User: The target is the copper chaperone PCu(A)C from Pseudomonadota: MKSHSMIAMLALAFMATGIRNVPAAAPAQLRIEAPWARETAEGQRDGGGFMTIVNDGKSADQLVAASSPVSAEVQIHTVQLENGMMRMRELPEGIAIPAQGRVELKPRSLHIMFIKLQRPLRAGEKVPVTLKFRAGGEQTVMMEVRAMAASMMSPMPAPPAK

The starting minibinder is: ETIEEALARYFGPKDARSLVRALRKLHREARALRASDEDLREDIDELLRGFGSPDLGIGPNALDDASDEEIAEKLRAADELIDEILRFLGVR

The two are predicted to dock like this:
């Protein structure tokens, strides 16, 4: 029979189609990669947080807010070049995360900022941050605190998985 | 004038003391990573942003109501201070 082989091929095609058609109630499938914060000095009031946000879903989403118990407020910031000068500005509408896309929050670019830290951030500790997405809801990630010079490692690719 | 006195004009004496310690630590780390001078300069700028100084245009909202001329003056002052920090660290 051709029908046994055709049924197997149709089943594989149906399974592949079914896998791509994920009508789940979550319109975006958000993953947070490499969440980290920069170590702060004694007396430093504000700190930086970074990550990559990956949207594997077919619907766009938006990071609209963030919070952490380590600071009074967490703001979403961008850096824009204006008249040859870099200018940091809060993004009150947050960061759009395109469907099937990714957005990188990194030093000197899009990032979150811990405003009025309650305590210093020490290299090696983990800091909880709750991210609020317009469609995807809330996710809490544990940000690794890295040494102050961590942004100077950007020319090297990320190390392979341990 | 010591680097601590220069920092104290913009950040106050307590924060200036903390900044000197942090700058030496940052420089030590940068050397261990063989970071470029430009990378170090950028991290110094980021460290200063964490403390904030209206007179240097550093920190959240530090430039919100400033004219273009005031912004340029503040950013020049910040660049000059970072150059002085680099000299203190022996990079320049």
């Amino acid at each position: 029979m051709k029908s046994h082989s055709m049924i197997a091929m149709l089943a594989l095609a149906f399974m592949a189609t079914g896998i791509r058609n994920v009508p789940a109630a979550a319109p975006a499938q958000l993953r947070i990669e490499a969440p980290w914060a920069r170590e702060t000095a004694e007396g430093q009031r504000d700190g930086g947080g970074f990550m990559t946000i990956v949207n594997d879903g077919k619907s766009a989403d938006q990071l609209v807010a963030a919070s952490s118990p380590v600071s009074a407020e967490v703001q979403i910031h961008t850096v824009q070049l204006e008249n040859g000068m870099m200018r940091m500005r809060e993004l009150p509408e947050g960061i759009a995360i395109p469907a099937q896309g990714r957005v990188e929050l990194k030093p000197r670019s899009l990032h979150i900022m811990f405003i009025k830290l309650q305590r210093p951030l020490r290299a090696g500790e983990k800091v909880p941050v709750t991210l609020k997405f317009r469609a995807g809801g809330e996710q809490t990630v544990m940000m690794e605190v890295r040494a102050m010079a961590a942004s100077m490692m950007s020319p090297m690719p990320a190390p392979p998985a341990k | 004038e010591t680097i601590e006195e220069a920092l104290a004009r913009y950040f106050g004496p307590k924060d200036a003391r903390s900044l000197v310690r942090a700058l030496r630590k940052l420089h030590r780390e940068a050397r261990a990573l063989r970071a470029s001078d430009e990378d170090l300069r950028e991290d110094i700028d980021e460290l200063l942003r964490g403390f904030g100084s209206p007179d240097l245009g550093i920190g959240p909202n530090a430039l919100d109501d400033a004219s273009d001329e005031e912004i340029a003056e503040k950013l020049r002052a910040a660049d000059e201070l970072i150059d002085e920090i680099l000299r203190f660290l022996g990079v320049r």

Where does it sit?

Model: Binder helix 2 lies along the target's E39, E42, M148 and A149. Helix 3 meets target R38, G43 to D46, R108 and M152, while helix 4 touches target M85. All structures and binding outcomes here are computed, not measured.

User: Is binding tighter or looser after A72R and L75I?

Model: Neither, by prediction. Both helix 4 positions touch target M85 before and after, and neither finds a new partner. The starting design remains the running best.

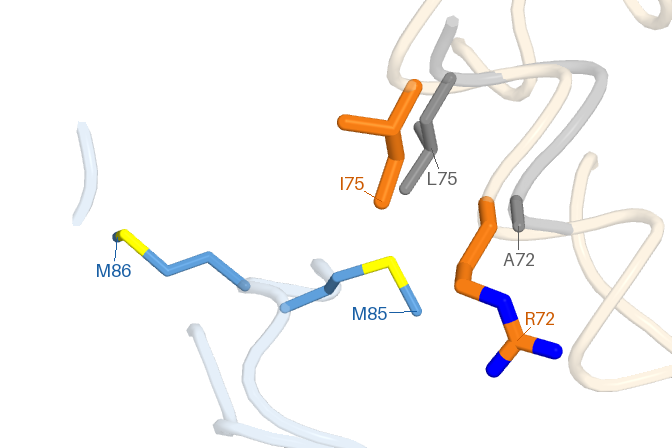
Binder mutations A72R and L75I near target M85 and M86, with old side chains gray, new ones orange and target residues blue. In every panel, a dashed line is a polar contact in that particular model; the text counts only contacts that most of the models share.

User: Would a variant with E46R and L75F outcompete the running best?

Model: No, it is predicted to lose. In helix 3, binder E46 forms a salt bridge with target R38, whereas arginine puts two positive charges together. Binder F75 also moves from target M85 to R87. Repulsion is a likely cause, though the mutations are not separated. Neither is kept.

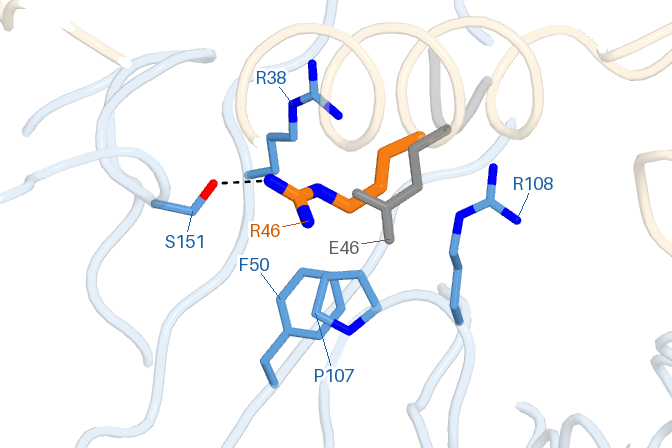
Binder E46R with target R38, P107 and R108.

User: What do E42M and D45E do to affinity?

Model: They raise predicted affinity. In helix 3, binder M42 gives up a salt bridge to target R108 but still rests against it. Binder D45 has no lasting contact, while the longer glutamate reaches target M85 and M86 and hydrogen-bonds to the M86 backbone. That reach may outweigh the lost bridge. The pair becomes the running best.

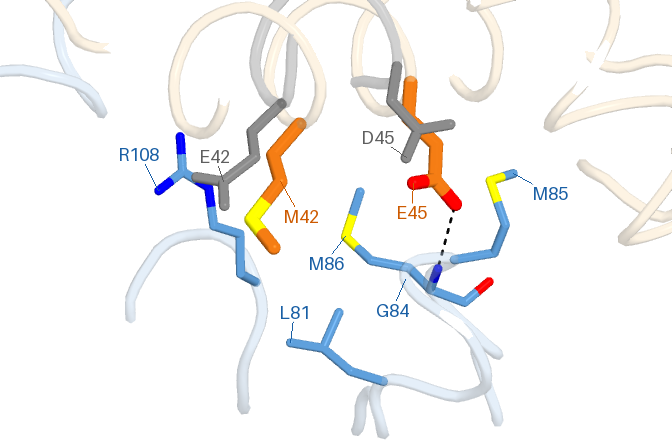
Binder E42M and D45E with target M85, M86 and R108.

User: Do R21L and E45K tighten or loosen binding?

Model: They loosen it in the model. Leucine in helix 2 cannot keep binder R21's salt bridge to target E42, and binder K45 lets go of target M85 and M86. Either loss could matter, and both mutations are dropped.

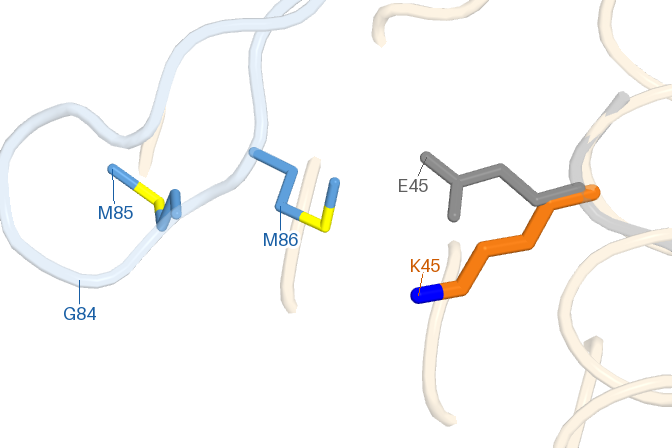
Binder E45K with target G84, M85 and M86.

User: Would E45Q with F51Y outcompete the running best?

Model: Plausibly not; they are predicted to be evenly matched. Binder Q45 keeps glutamate's contacts and adds a hydrogen bond to the target G84 backbone, so a negative charge seems unnecessary. At the end of helix 3, binder Y51 still covers target G43 and Q44, trading contact with A41 for a hydrogen bond to the E42 backbone. The running best stands.

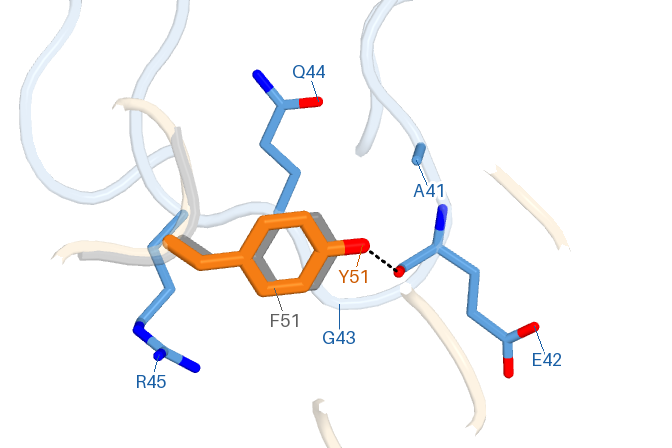
Binder F51Y with target A41 through R45.

User: How do E45P and R49Y affect affinity?

Model: Predicted affinity holds steady. Binder P45 loses target M85 and M86. One helical turn along, binder Y49 gives up arginine's hydrogen bond to the target M86 backbone and lies against R87 and M88. The ring may compensate, or the contacts at 45 may be dispensable. Neither mutation carries forward.

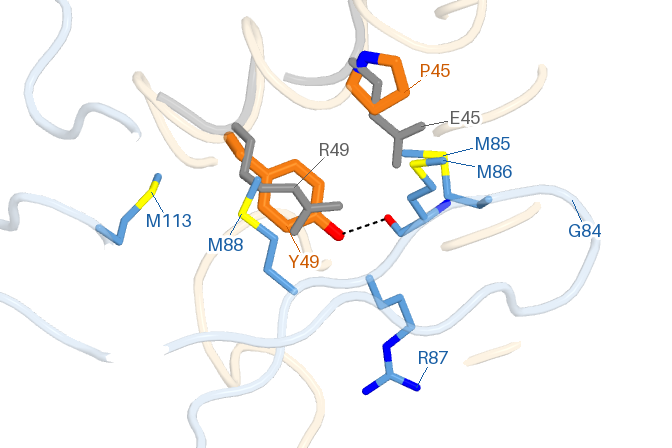
Binder E45P and R49Y with target M85 through M88.

User: Tighter or looser after L75E and D79Q?

Model: Tighter, by prediction. In the running best, binder L75 only grazes the target, whereas glutamate contacts target M85 and forms a salt bridge with R87. Nearby in helix 4, binder Q79 keeps contact with target M85 and adds a hydrogen bond to the N83 backbone. Polar side chains seem to suit this edge of the site, though the credit cannot be divided. This is the new running best.

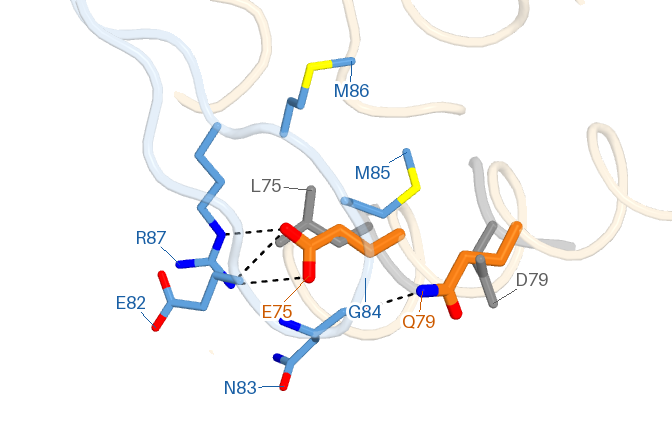
Binder L75E and D79Q with target N83, M85 and R87.

User: Would R49W with I58F outcompete the running best?

Model: Yes, it is predicted to win. Binder R49 touches target M88 and hydrogen-bonds to the M86 backbone. Tryptophan loses that bond but spreads across target D46, H77, M88 and M113. In the loop after helix 3, binder F58 reaches target M85, which isoleucine does not reliably do. Aromatic rings fit well against flexible methionines, which may explain the gain. Both join the running best.

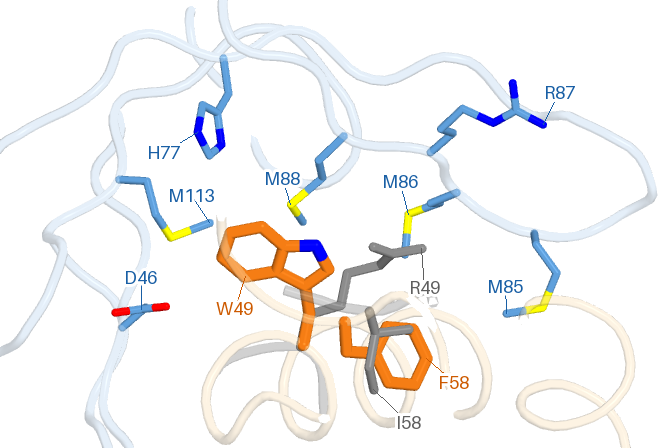
Binder R49W and I58F with target H77, M85, M88 and M113.

User: What do E29M and L33M do to affinity?

Model: Nothing meaningful is predicted. In helix 2, binder M29 removes a negative charge near target E39, but also removes hydrogen bonds to the backbone of target M148 and A149, so the effects may cancel. Binder M33 keeps target A149 and M153 while losing M152. Neither is adopted.

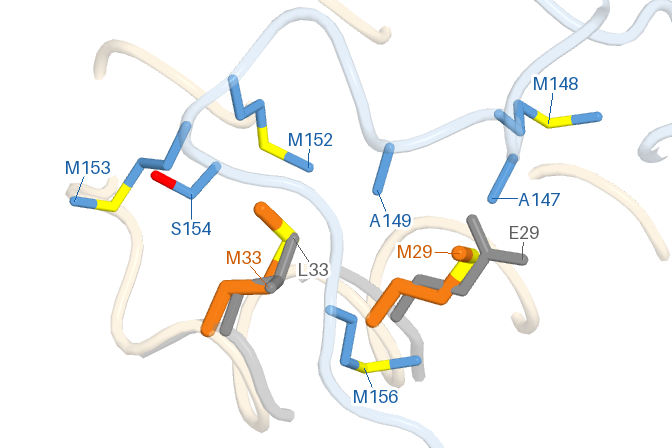
Binder E29M and L33M with target M148, A149, M152 and M153.

User: Is binding tighter or looser with D43Q and F51Q?

Model: Much looser, by prediction. In the middle of helix 3, binder D43 forms salt bridges with target R38 and R108. Neutral glutamine loses both, though it keeps a hydrogen bond to target S151. Binder Q51 hydrogen-bonds to the target G43 backbone but loses the ring's fit against A41, G43 and Q44. Either loss could be costly, and the running best stays.

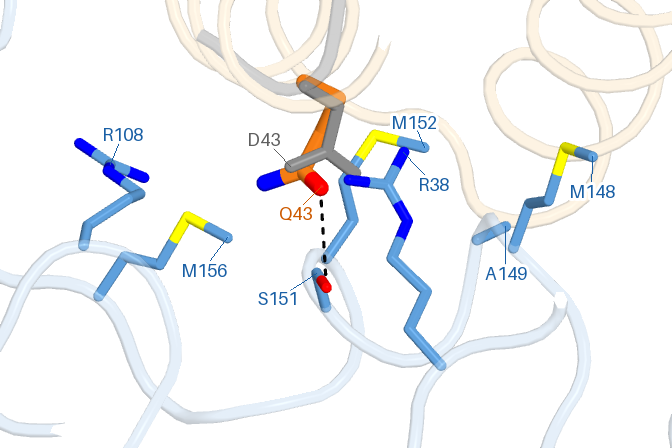
Binder D43Q with target R38, R108, S151 and M152.

User: Would A22F with E75W outcompete the running best?

Model: Plausibly not; the predictions are about level. In helix 2, binder A22 touches only target M148, while phenylalanine also reaches E39, T40 and A41. Binder W75 lies against target E82, M85 and R87 but gives up the R87 salt bridge, and binder D43 loses some contact with target R38. Gains and losses may balance. Neither mutation is kept.

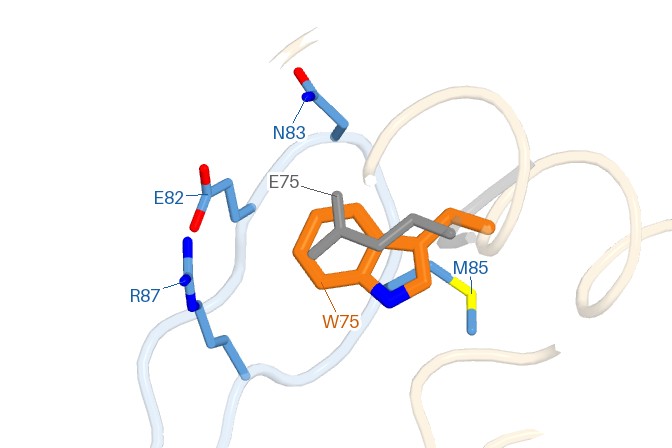
Binder E75W with target E82, M85 and R87.

User: What happens to affinity with E45R and L63K?

Model: Predicted affinity falls. Binder R45 keeps the hydrogen bond to the target M86 backbone but no longer nestles against M85 and M86. In the binder's loop, L63 rests against target R87, where lysine brings a like charge. Binder D43 also loses its bridge to target R38. Added positive charge probably suits this arginine-rich surface poorly, and the variant is set aside.

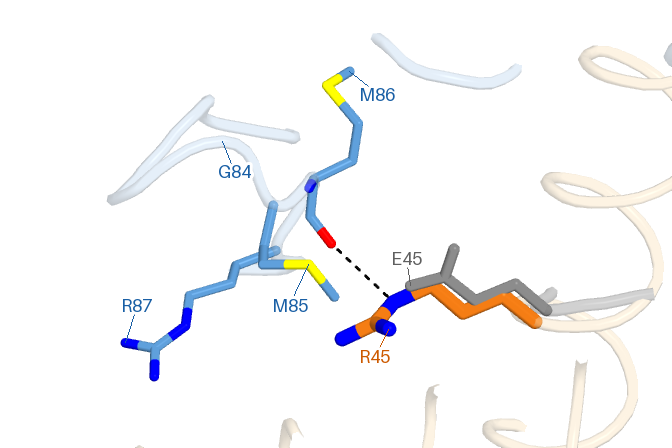
Binder E45R with target M85, M86 and R87.

User: Tighter or looser after K74R and E84A?

Model: Neither, in the model. These helix 4 positions have no lasting contact with the target before or after, which fits the result. The running best is unchanged.

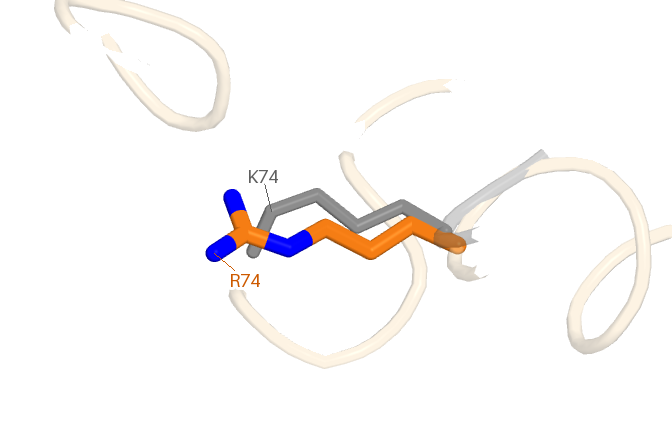
Binder K74R, with no target residue close enough to draw.

User: Would L33F with E46D outcompete the running best?

Model: Plausibly not; they are computed to be evenly matched. Binder F33 keeps target A149 and M153 but loses M152. The shorter binder D46 loses target M86 and a hydrogen bond to the R108 backbone, yet keeps the R38 salt bridge. Given the earlier arginine variant, charge may matter more than length here. Neither is carried forward.

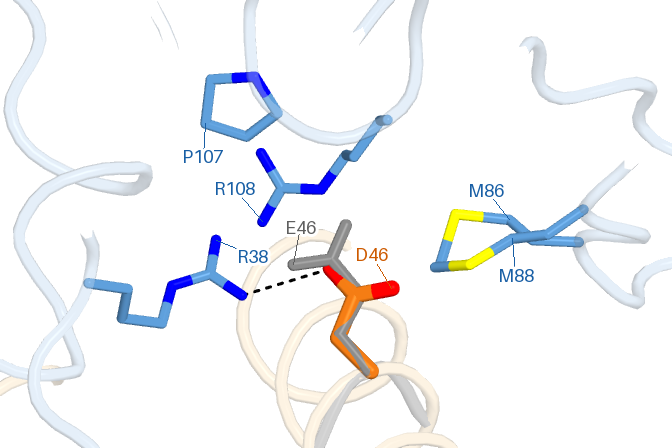
Binder E46D with target R38, M86 and R108.

User: What do F51G and F58Y do to affinity?

Model: They lower predicted affinity sharply. With no side chain, binder G51 only brushes target G43 and R45, and binder Y58 almost loses target M85. Both large drops involve removing the ring at 51, while the variant with tyrosine there holds level. This suggests that the ring matters, although no variant changes it alone. Both mutations are dropped.

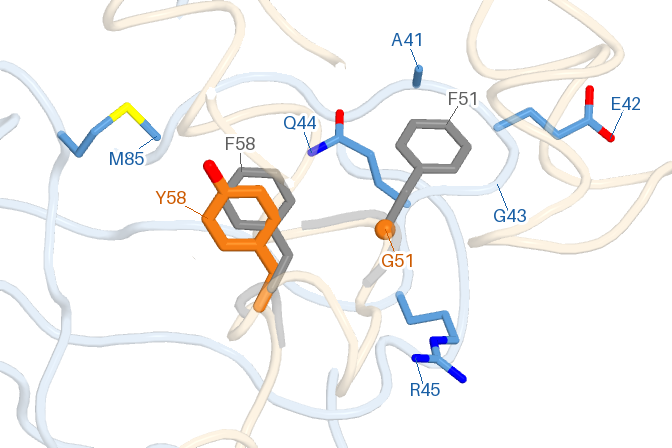
Binder F51G and F58Y with target A41, G43, Q44, R45 and M85.

User: Which design is best overall?

Model: The one carrying E42M, D45E, R49W, I58F, L75E and D79Q. It is predicted to bind far better than the start, with a confidently modelled interface: ETIEEALARYFGPKDARSLVRALRKLHREARALRASDEDLRMDIEELLWGFGSPDLGFGPNALDDASDEEIAEKERAAQELIDEILRFLGVR

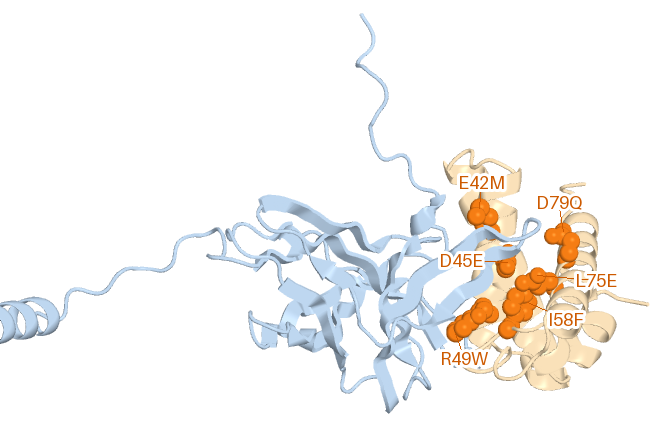
The final complex, with the target pale blue, the binder pale orange and side chains that differ from the start as orange spheres.

User: What does this target want from a binder?

Model: The predictions favor acidic residues at binder 43 and 46, facing target R38 and R108, and an aromatic ring at binder 51, over target A41, G43 and Q44. They also favor tryptophan at binder 49, against target H77, M88 and M113, together with phenylalanine at binder 58, against target M85.

Around that core, the favored pairs are binder M42 with E45, reaching target R108, M85 and M86, and binder E75 with Q79, beside target R87 and M85. Glutamine also serves at binder 45, and binder 33 accepts several hydrophobic side chains. Because the mutations come in pairs, each individual role is an inference.

The predictions argue against positive charge at binder 45, 46 or 63, neutralizing binder D43, and removing the ring at binder 51. Extra contacts alone do not guarantee better predicted binding.